# Mutating a minibinder against a YkuD domain-containing protein

The target is a YkuD domain-containing protein from Cyanophyceae.

Target sequence: MAFLQERKESVLVLERTDRSIRSTGDPIWDLRLEIPGQRPHHYPAVSGRANRQQANRDQMGSRAPLPRGHYTLGAVEPLAAGAYPELGPIWISIEPSFSTGRRVLGIHQDPSAGRNSQSGTLGCIGLIHRKDILELSELIRRTGTRQLVVRD

Starting minibinder: MSADDPSPDDGRFLVRVRRKGTDEWQYIAPAPDEAAARDFLAFLRRAHPNLEGYELDIVDLLQ

This is the structural model for those sequences.
Amino acid sequence: MAFLQERKESVLVLERTDRSIRSTGDPIWDLRLEIPGQRPHHYPAVSGRANRQQANRDQMGSRAPLPRGHYTLGAVEPLAAGAYPELGPIWISIEPSFSTGRRVLGIHQDPSAGRNSQSGTLGCIGLIHRKDILELSELIRRTGTRQLVVRD
Amino acid sequence: MSADDPSPDDGRFLVRVRRKGTDEWQYIAPAPDEAAARDFLAFLRRAHPNLEGYELDIVDLLQ
């Protein structure tokens, strides 16, 4: 087997766990950052609405999780404090590298996760903890991570 | 009203996206006022360049 890569790169991987948020029933996903030479970083997340997990993940407006596949990361942008209470402090844009109907997807905090009727996302990857989106954004900037794989 | 439907209690103005020619809106985020909604919409257009055939919009839930 030949290795053609000049360097190893960090990658984000999203996978469903077998856990759910007890209060709201949102399935818990694991967003992990794999950095060469380090133990992976793991961030508990939600995606889509708890009652939309089996909806068509390629359909705009489905409120299902974002579809499986490869994505590239784009902008990592701070959001003005208090201006976007359902998004937390940072938006990380992601773009599908495959054909799908879904657009305007990102990684952000879900401040409502487990807390009220807005729990879950409308398709984006929502980190449950504010500290995690802050750490992840710093690690993405530091490592130059540009790839995400949604496996489940 | 379903718990999944957008509500003015979440923010009066919602930024949303659809594929042109469909009624399949995806709501992205509430904003407290029209200026915040417009700023977020402009940011999303800059951050998400692959929107050919899609439209972003702002809806006023109290209209």

Every structure and outcome below is computed, so calling a mutation helpful or harmful reports a prediction and not a measurement of binding.

## 1. Y54T

The first candidate carries Y54T, in the binder's third strand, and the mutation is predicted to be harmful. Tyr54 lies against the target's Met60 and Arg103 and hydrogen-bonds to the backbone of Gly101. Threonine reaches only Arg103, and the binder's Gln26 also loses its hydrogen bonds to the target. The short side chain probably covers too little of this surface, so the starting design stays.

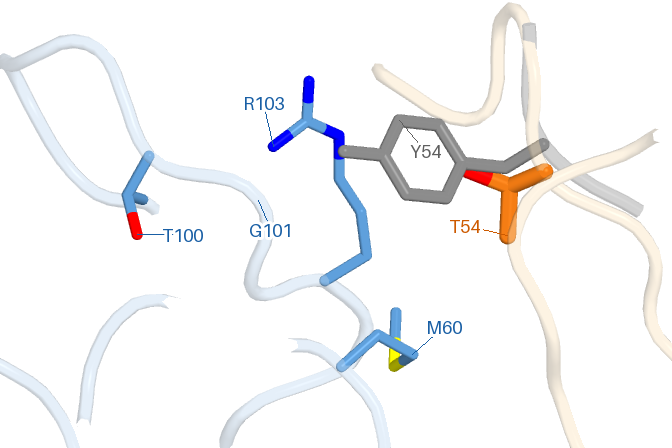
Y54T with the old side chain in gray, the new one in orange, and target residues Met60, Thr100, Gly101 and Arg103 in blue. Each close-up shows one of several predicted models, with close polar atoms joined by dashes; the text counts only contacts that most of the models share.

## 2. L41I

In the binder's first helix, L41I is predicted to be helpful. Neither leucine nor isoleucine makes steady contact with the target here, so direct contacts do not explain the gain. Elsewhere, the binder's Asp4 trades a salt bridge with the target's Arg49 for one with Arg52, and the backbones of Asp4 and Asp5 gain hydrogen bonds to the target's Arg49 and Gln118, respectively.

The binder's Tyr54 loses its bond to the target's Gly101, suggesting that its packing matters more than that bond. This candidate becomes the best design so far.

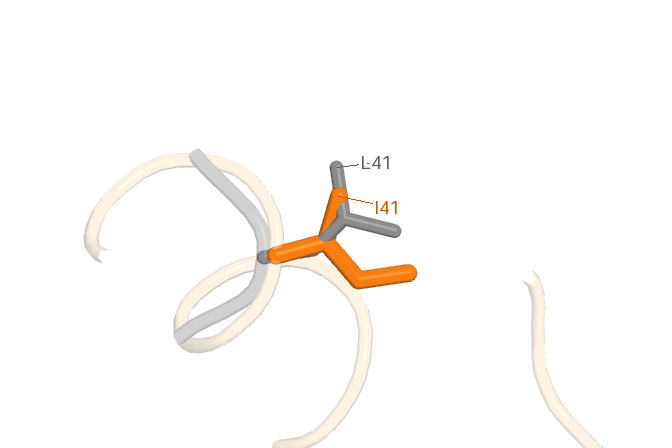
L41I, with no target residue close enough to be drawn.

## 3. H48F

H48F, in the loop after that helix, is predicted to be harmful. His48 sits against the target's Trp91, Ser93 and Val104 and hydrogen-bonds to Trp91 and Glu95. Phenylalanine fills the same site and also touches Leu105, but its ring has no polar group to make those bonds. Extra nonpolar contact seems a poor substitute, and histidine stays.

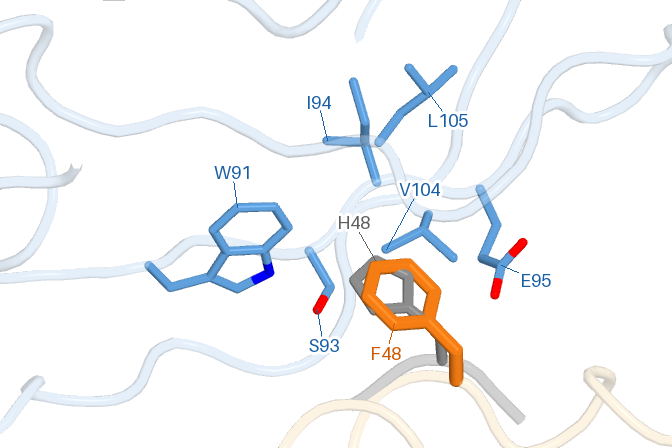
H48F among target residues Trp91, Ser93, Glu95, Val104 and Leu105.

## 4. I28P

Placing proline in the binder's second strand with I28P is predicted to be very harmful. Both residues touch the target's Val104, so that contact does not explain the drop. Proline restricts the backbone and lacks an amide hydrogen, which may distort the strand. The binder's Asp4 and Asp5 also lose hydrogen bonds to the target, and the mutation is dropped.

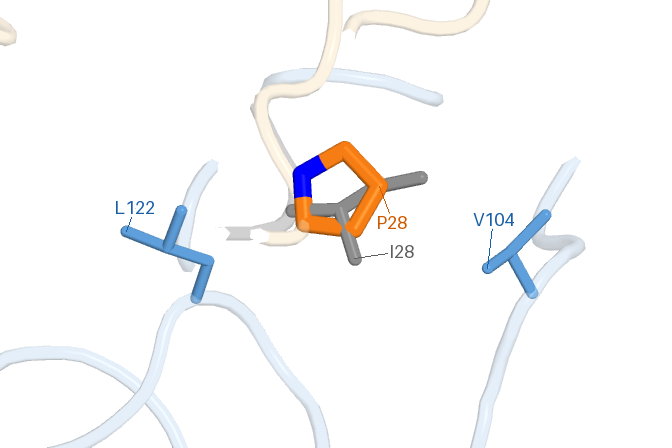
I28P near target residues Val104 and Leu122.

## 5. A29Y

One position along the strand, A29Y is predicted to be strongly harmful. The methyl group of Ala29 rests on the target's Leu87. Tyrosine leaves that partner, lying against Tyr84 and Glu86 and hydrogen-bonding to the backbone of Ala83. The ring is probably too large for the space beside Leu87, whatever it picks up farther out. Alanine is kept.

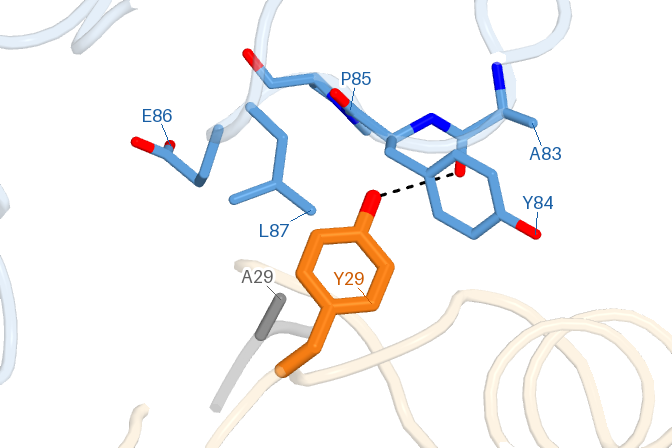
A29Y beside the target's Ala83, Tyr84, Pro85, Glu86 and Leu87.

## 6. H48V

Back in the binder's loop, H48V is predicted to be very harmful. Valine cannot form histidine's hydrogen bonds to the target's Trp91 and Glu95, and it only grazes the surrounding residues. The binder also shifts on the target, with its N-terminal contacts rearranged. Losing both the ring and its polarity appears to remove an anchor, and the best design so far is unchanged.

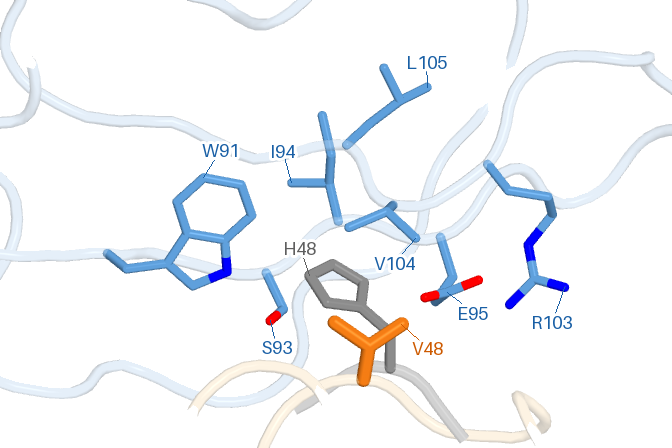
H48V with target residues including Trp91, Ser93, Glu95, Arg103 and Val104.

## 7. F43W

F43W enlarges an aromatic residue on the binder's first helix and is predicted to be harmful. Phe43 contacts the target's Glu77, Leu79 and Trp91. Tryptophan keeps Glu77 and Trp91 but loses Leu79, while the binder's neighboring Leu44 comes away from Trp91. The larger ring may disturb a close hydrophobic fit, so phenylalanine remains.

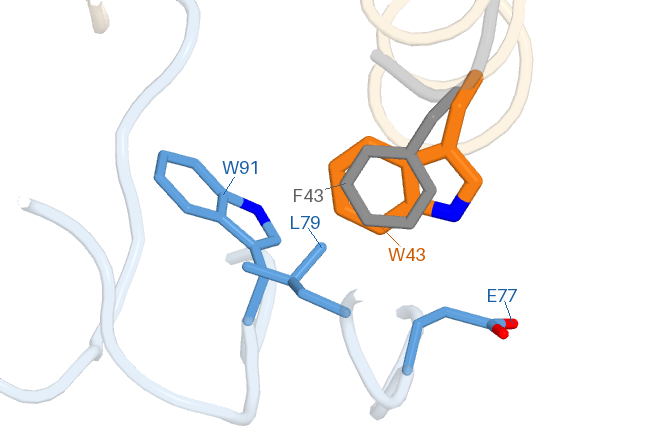
F43W next to the target's Glu77, Leu79 and Trp91.

## 8. P30Y

The next mutation, P30Y in the binder's second strand, is predicted to be severely harmful. Pro30 nestles against the target's Glu86, whereas tyrosine only brushes that loop and Gln118. The binder's Asp4 and Asp5 lose polar contacts too. Proline's compact, rigid shape may suit this spot better than a long aromatic side chain, and it is retained.

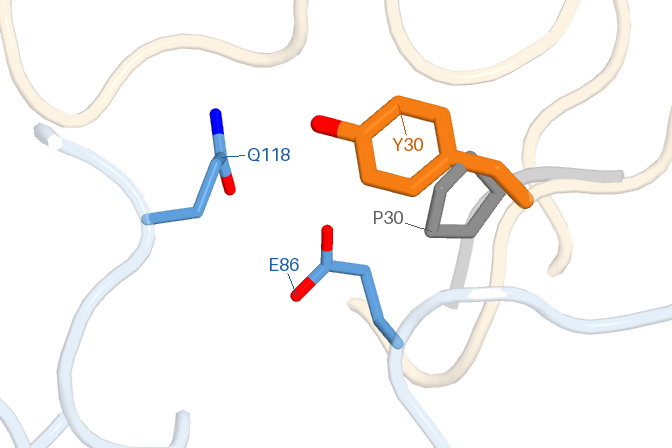
P30Y with target residues Glu86 and Gln118.

## 9. F40L

F40L, on the binder's first helix, is predicted to be helpful. Leucine touches the same target residues as phenylalanine, Tyr84 and Leu87. A smaller, branched hydrophobic side chain may settle against them more comfortably, although the contacts alone do not show why. The gain comes despite the loss of the salt bridge between the binder's Asp4 and the target's Arg52. The best design so far now carries L41I and F40L.

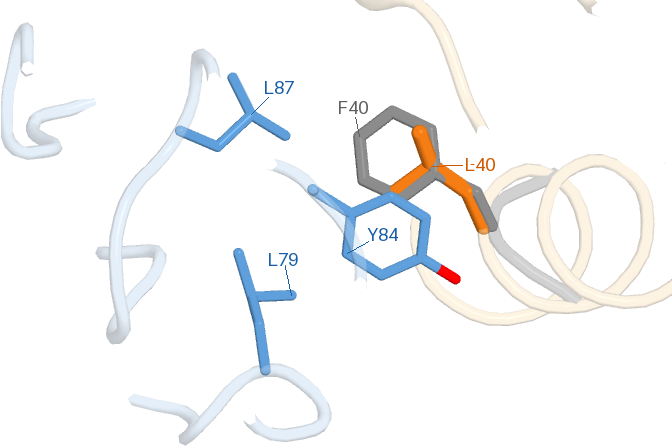
F40L beside target residues Leu79, Tyr84 and Leu87.

## 10. A47N

At the end of the same helix, A47N is predicted to be harmless, with no clear gain. Alanine and asparagine both hydrogen-bond to the target's Ser93 through their backbone, which probably explains the tolerance. The binder's Pro49 and Asn50 add contacts with the target's Glu95 to no evident benefit, and the mutation is not carried forward.

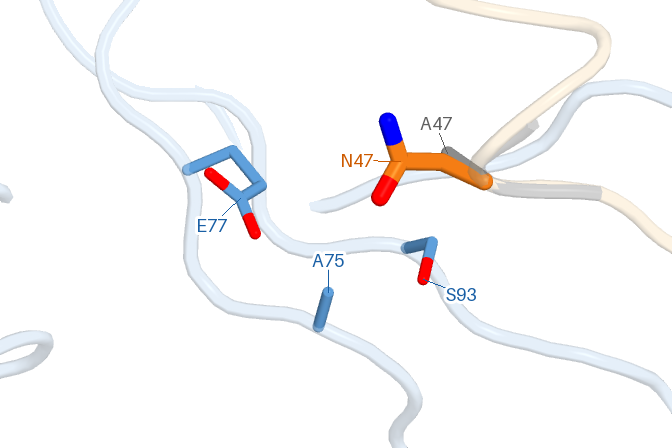
A47N near the target's Ala75, Glu77 and Ser93.

## 11. Y27R

Y27R puts a positive charge on the binder's second strand and is predicted to be neutral. Tyr27 only skims the target's Arg63 and Leu122. Arginine makes firmer contact with Leu122 but brings its charge close to the target's Arg49. Better packing and charge repulsion may roughly cancel. Tyrosine stays.

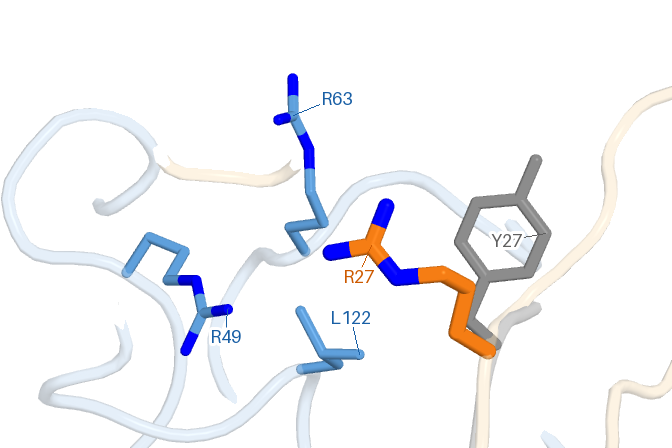
Y27R with target residues Arg49, Arg63 and Leu122.

## 12. A29T

On the same strand, A29T is predicted to be harmless. Threonine preserves alanine's contact with the target's Leu87, the one that tyrosine loses in candidate 5. Together, these results suggest room for a modest side chain but not a bulky ring. With no clear advantage to threonine, the best design so far keeps Ala29.

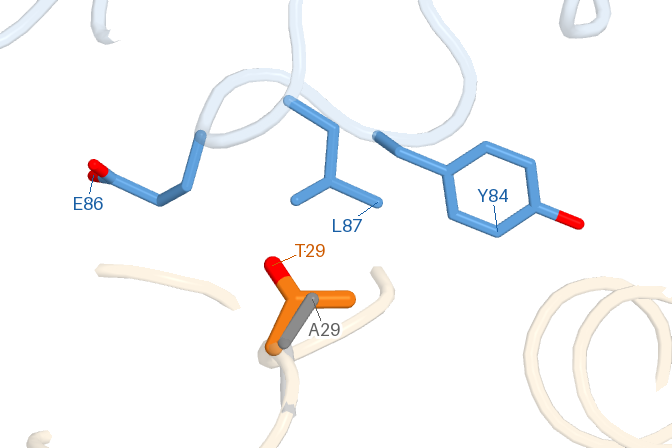
A29T beside the target's Tyr84, Glu86 and Leu87.

## 13. M1G

Removing the binder's first side chain with M1G is predicted to make little difference. Neither methionine nor glycine has a lasting contact with the target, and the other contacts are unchanged. The tip of the chain appears to contribute little, and the mutation is left behind.

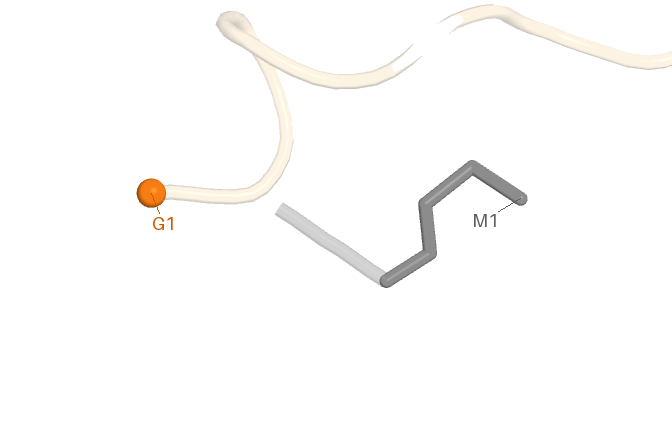
M1G with the old binder laid onto the new pose and no target residue close enough to be drawn.

## 14. H48N

H48N, in the loop after the binder's first helix, is predicted to be very harmful. Asparagine can mimic some of histidine's hydrogen bonding, but here it loses the bonds to the target's Trp91 and Glu95 and makes only glancing contact with Glu95, Val104 and Leu105. Polarity seems insufficient without the reach and packing surface of a ring. Histidine is retained.

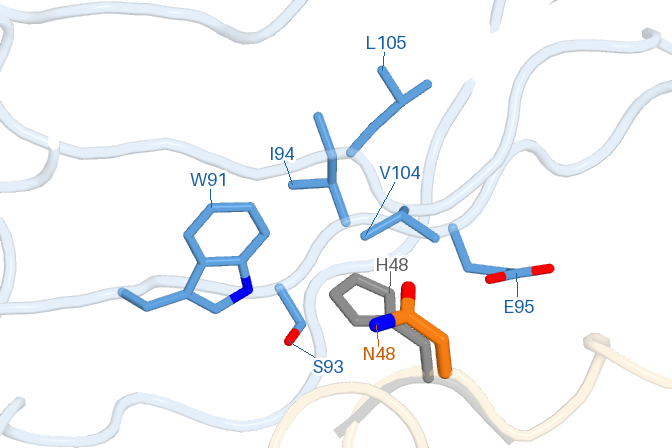
H48N among target residues Trp91, Ser93, Glu95, Val104 and Leu105.

## 15. H48Y

At the same position, H48Y is predicted to be harmless. Like histidine, tyrosine lies against the target's Trp91, Ser93 and Val104 and hydrogen-bonds to Trp91. It gives up the bond to Glu95 but touches Leu105 and bonds to its backbone. This supports the idea that the site favors a ring able to form hydrogen bonds. Tyrosine only matches histidine, so His48 stays.

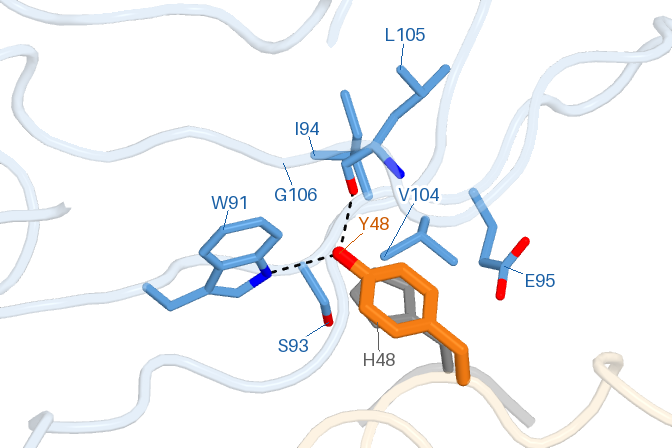
H48Y with target residues including Trp91, Glu95, Val104, Leu105 and Gly106.

## 16. D10A

D10A removes a negative charge from the binder's N-terminal loop and is predicted to be neutral. Asp10 touches the target's Glu86, placing like charges close together. Alanine keeps the contact without the charge, yet brings no clear gain. The repulsion may be weak, perhaps because water screens it, and aspartate remains.

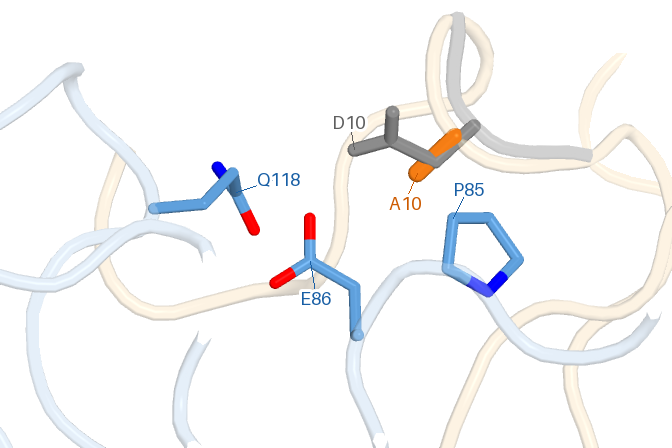
D10A near the target's Pro85, Glu86 and Gln118.

## 17. H48F

H48F, now made in the design that includes F40L, is again predicted to be harmful. Phenylalanine covers the target's Trp91, Ser93, Glu95 and Val104 without histidine's hydrogen bonds, and the binder's Leu44, Ala47 and Leu51 lose target contacts.

The harmless H48Y shares the losses at Leu44 and Ala47, so those are unlikely to be the main cause. The missing hydrogen bonds at position 48 are a likelier reason, perhaps together with Leu51 leaving the target's Arg103. The candidate is set aside.

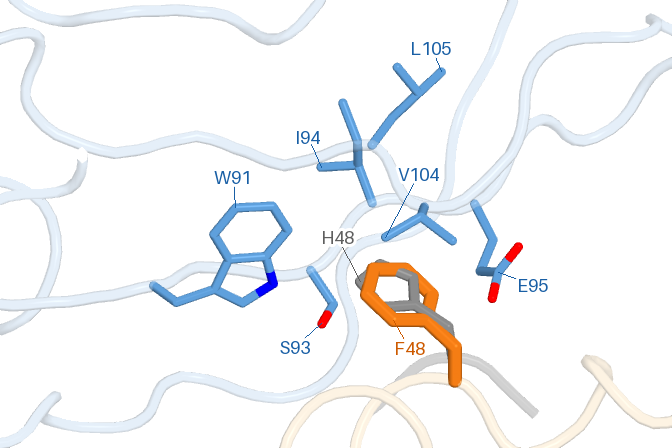
H48F with the target's Trp91, Ser93, Ile94, Glu95, Val104 and Leu105.

## 18. I28A

Trimming a side chain on the binder's second strand with I28A is predicted to be strongly harmful. Ile28 reaches the target's Val104, while alanine has no steady target contact. The binder's Asp4, Asp5 and Asp10 lose contacts as well. Since proline keeps the Val104 contact and still fares poorly, this position probably needs both hydrophobic reach and a backbone suited to a strand. Isoleucine stays.

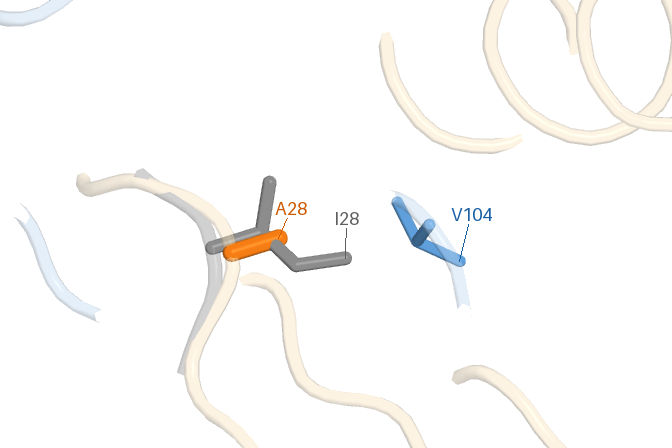
I28A beside target residue Val104.

## The final design

The best design overall carries L41I and F40L. It is predicted to be far better than the starting design, and its interface is modelled with confidence.

Final sequence: MSADDPSPDDGRFLVRVRRKGTDEWQYIAPAPDEAAARDLIAFLRRAHPNLEGYELDIVDLLQ

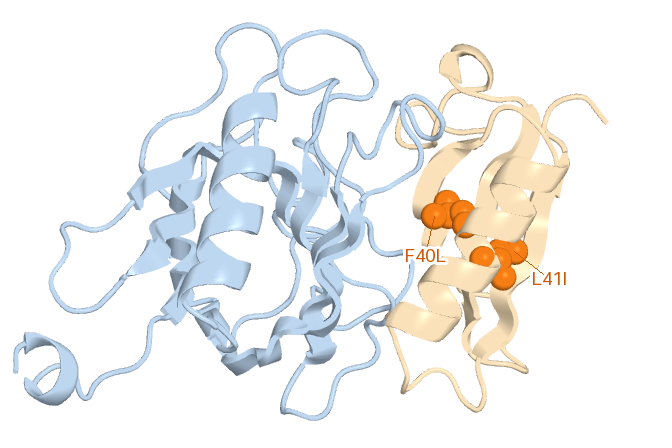
The whole final complex, with the target in pale blue, the binder in pale orange, and the mutated side chains Leu40 and Ile41 as orange spheres.

## What this target wants from a binder

The predictions favor a binder that covers the target's Trp91 and Val104 with closely fitted side chains. Binder position 48 does best with a ring that can hydrogen-bond, either histidine or tyrosine. Phenylalanine is worse there, and valine and asparagine are much worse. Around this site, the models prefer the binder's Ile28 to alanine or proline, Phe43 to tryptophan, and Tyr54, which spans the target's Met60 and Arg103, to threonine.

Along the target loop from Tyr84 to Leu87, the predictions favor compact binder residues: alanine or threonine at 29, proline at 30 and leucine at 40. An aromatic ring is the poorer choice at each of these positions. Isoleucine is preferred to leucine at 41, apparently through an indirect effect.

The binder's Asp4 and Asp5 meet the target's Arg49, Arg63 and Gln118. Their contacts are lost in several harmful candidates but also in a harmless one, so their importance remains uncertain. Positions 1, 10, 27 and 47 tolerate the mutations tried without improving. Overall, the predictions favor conservative hydrophobic adjustments at positions 40 and 41, while avoiding small side chains at 28, 48 and 54 and large added bulk at 29, 30 and 43.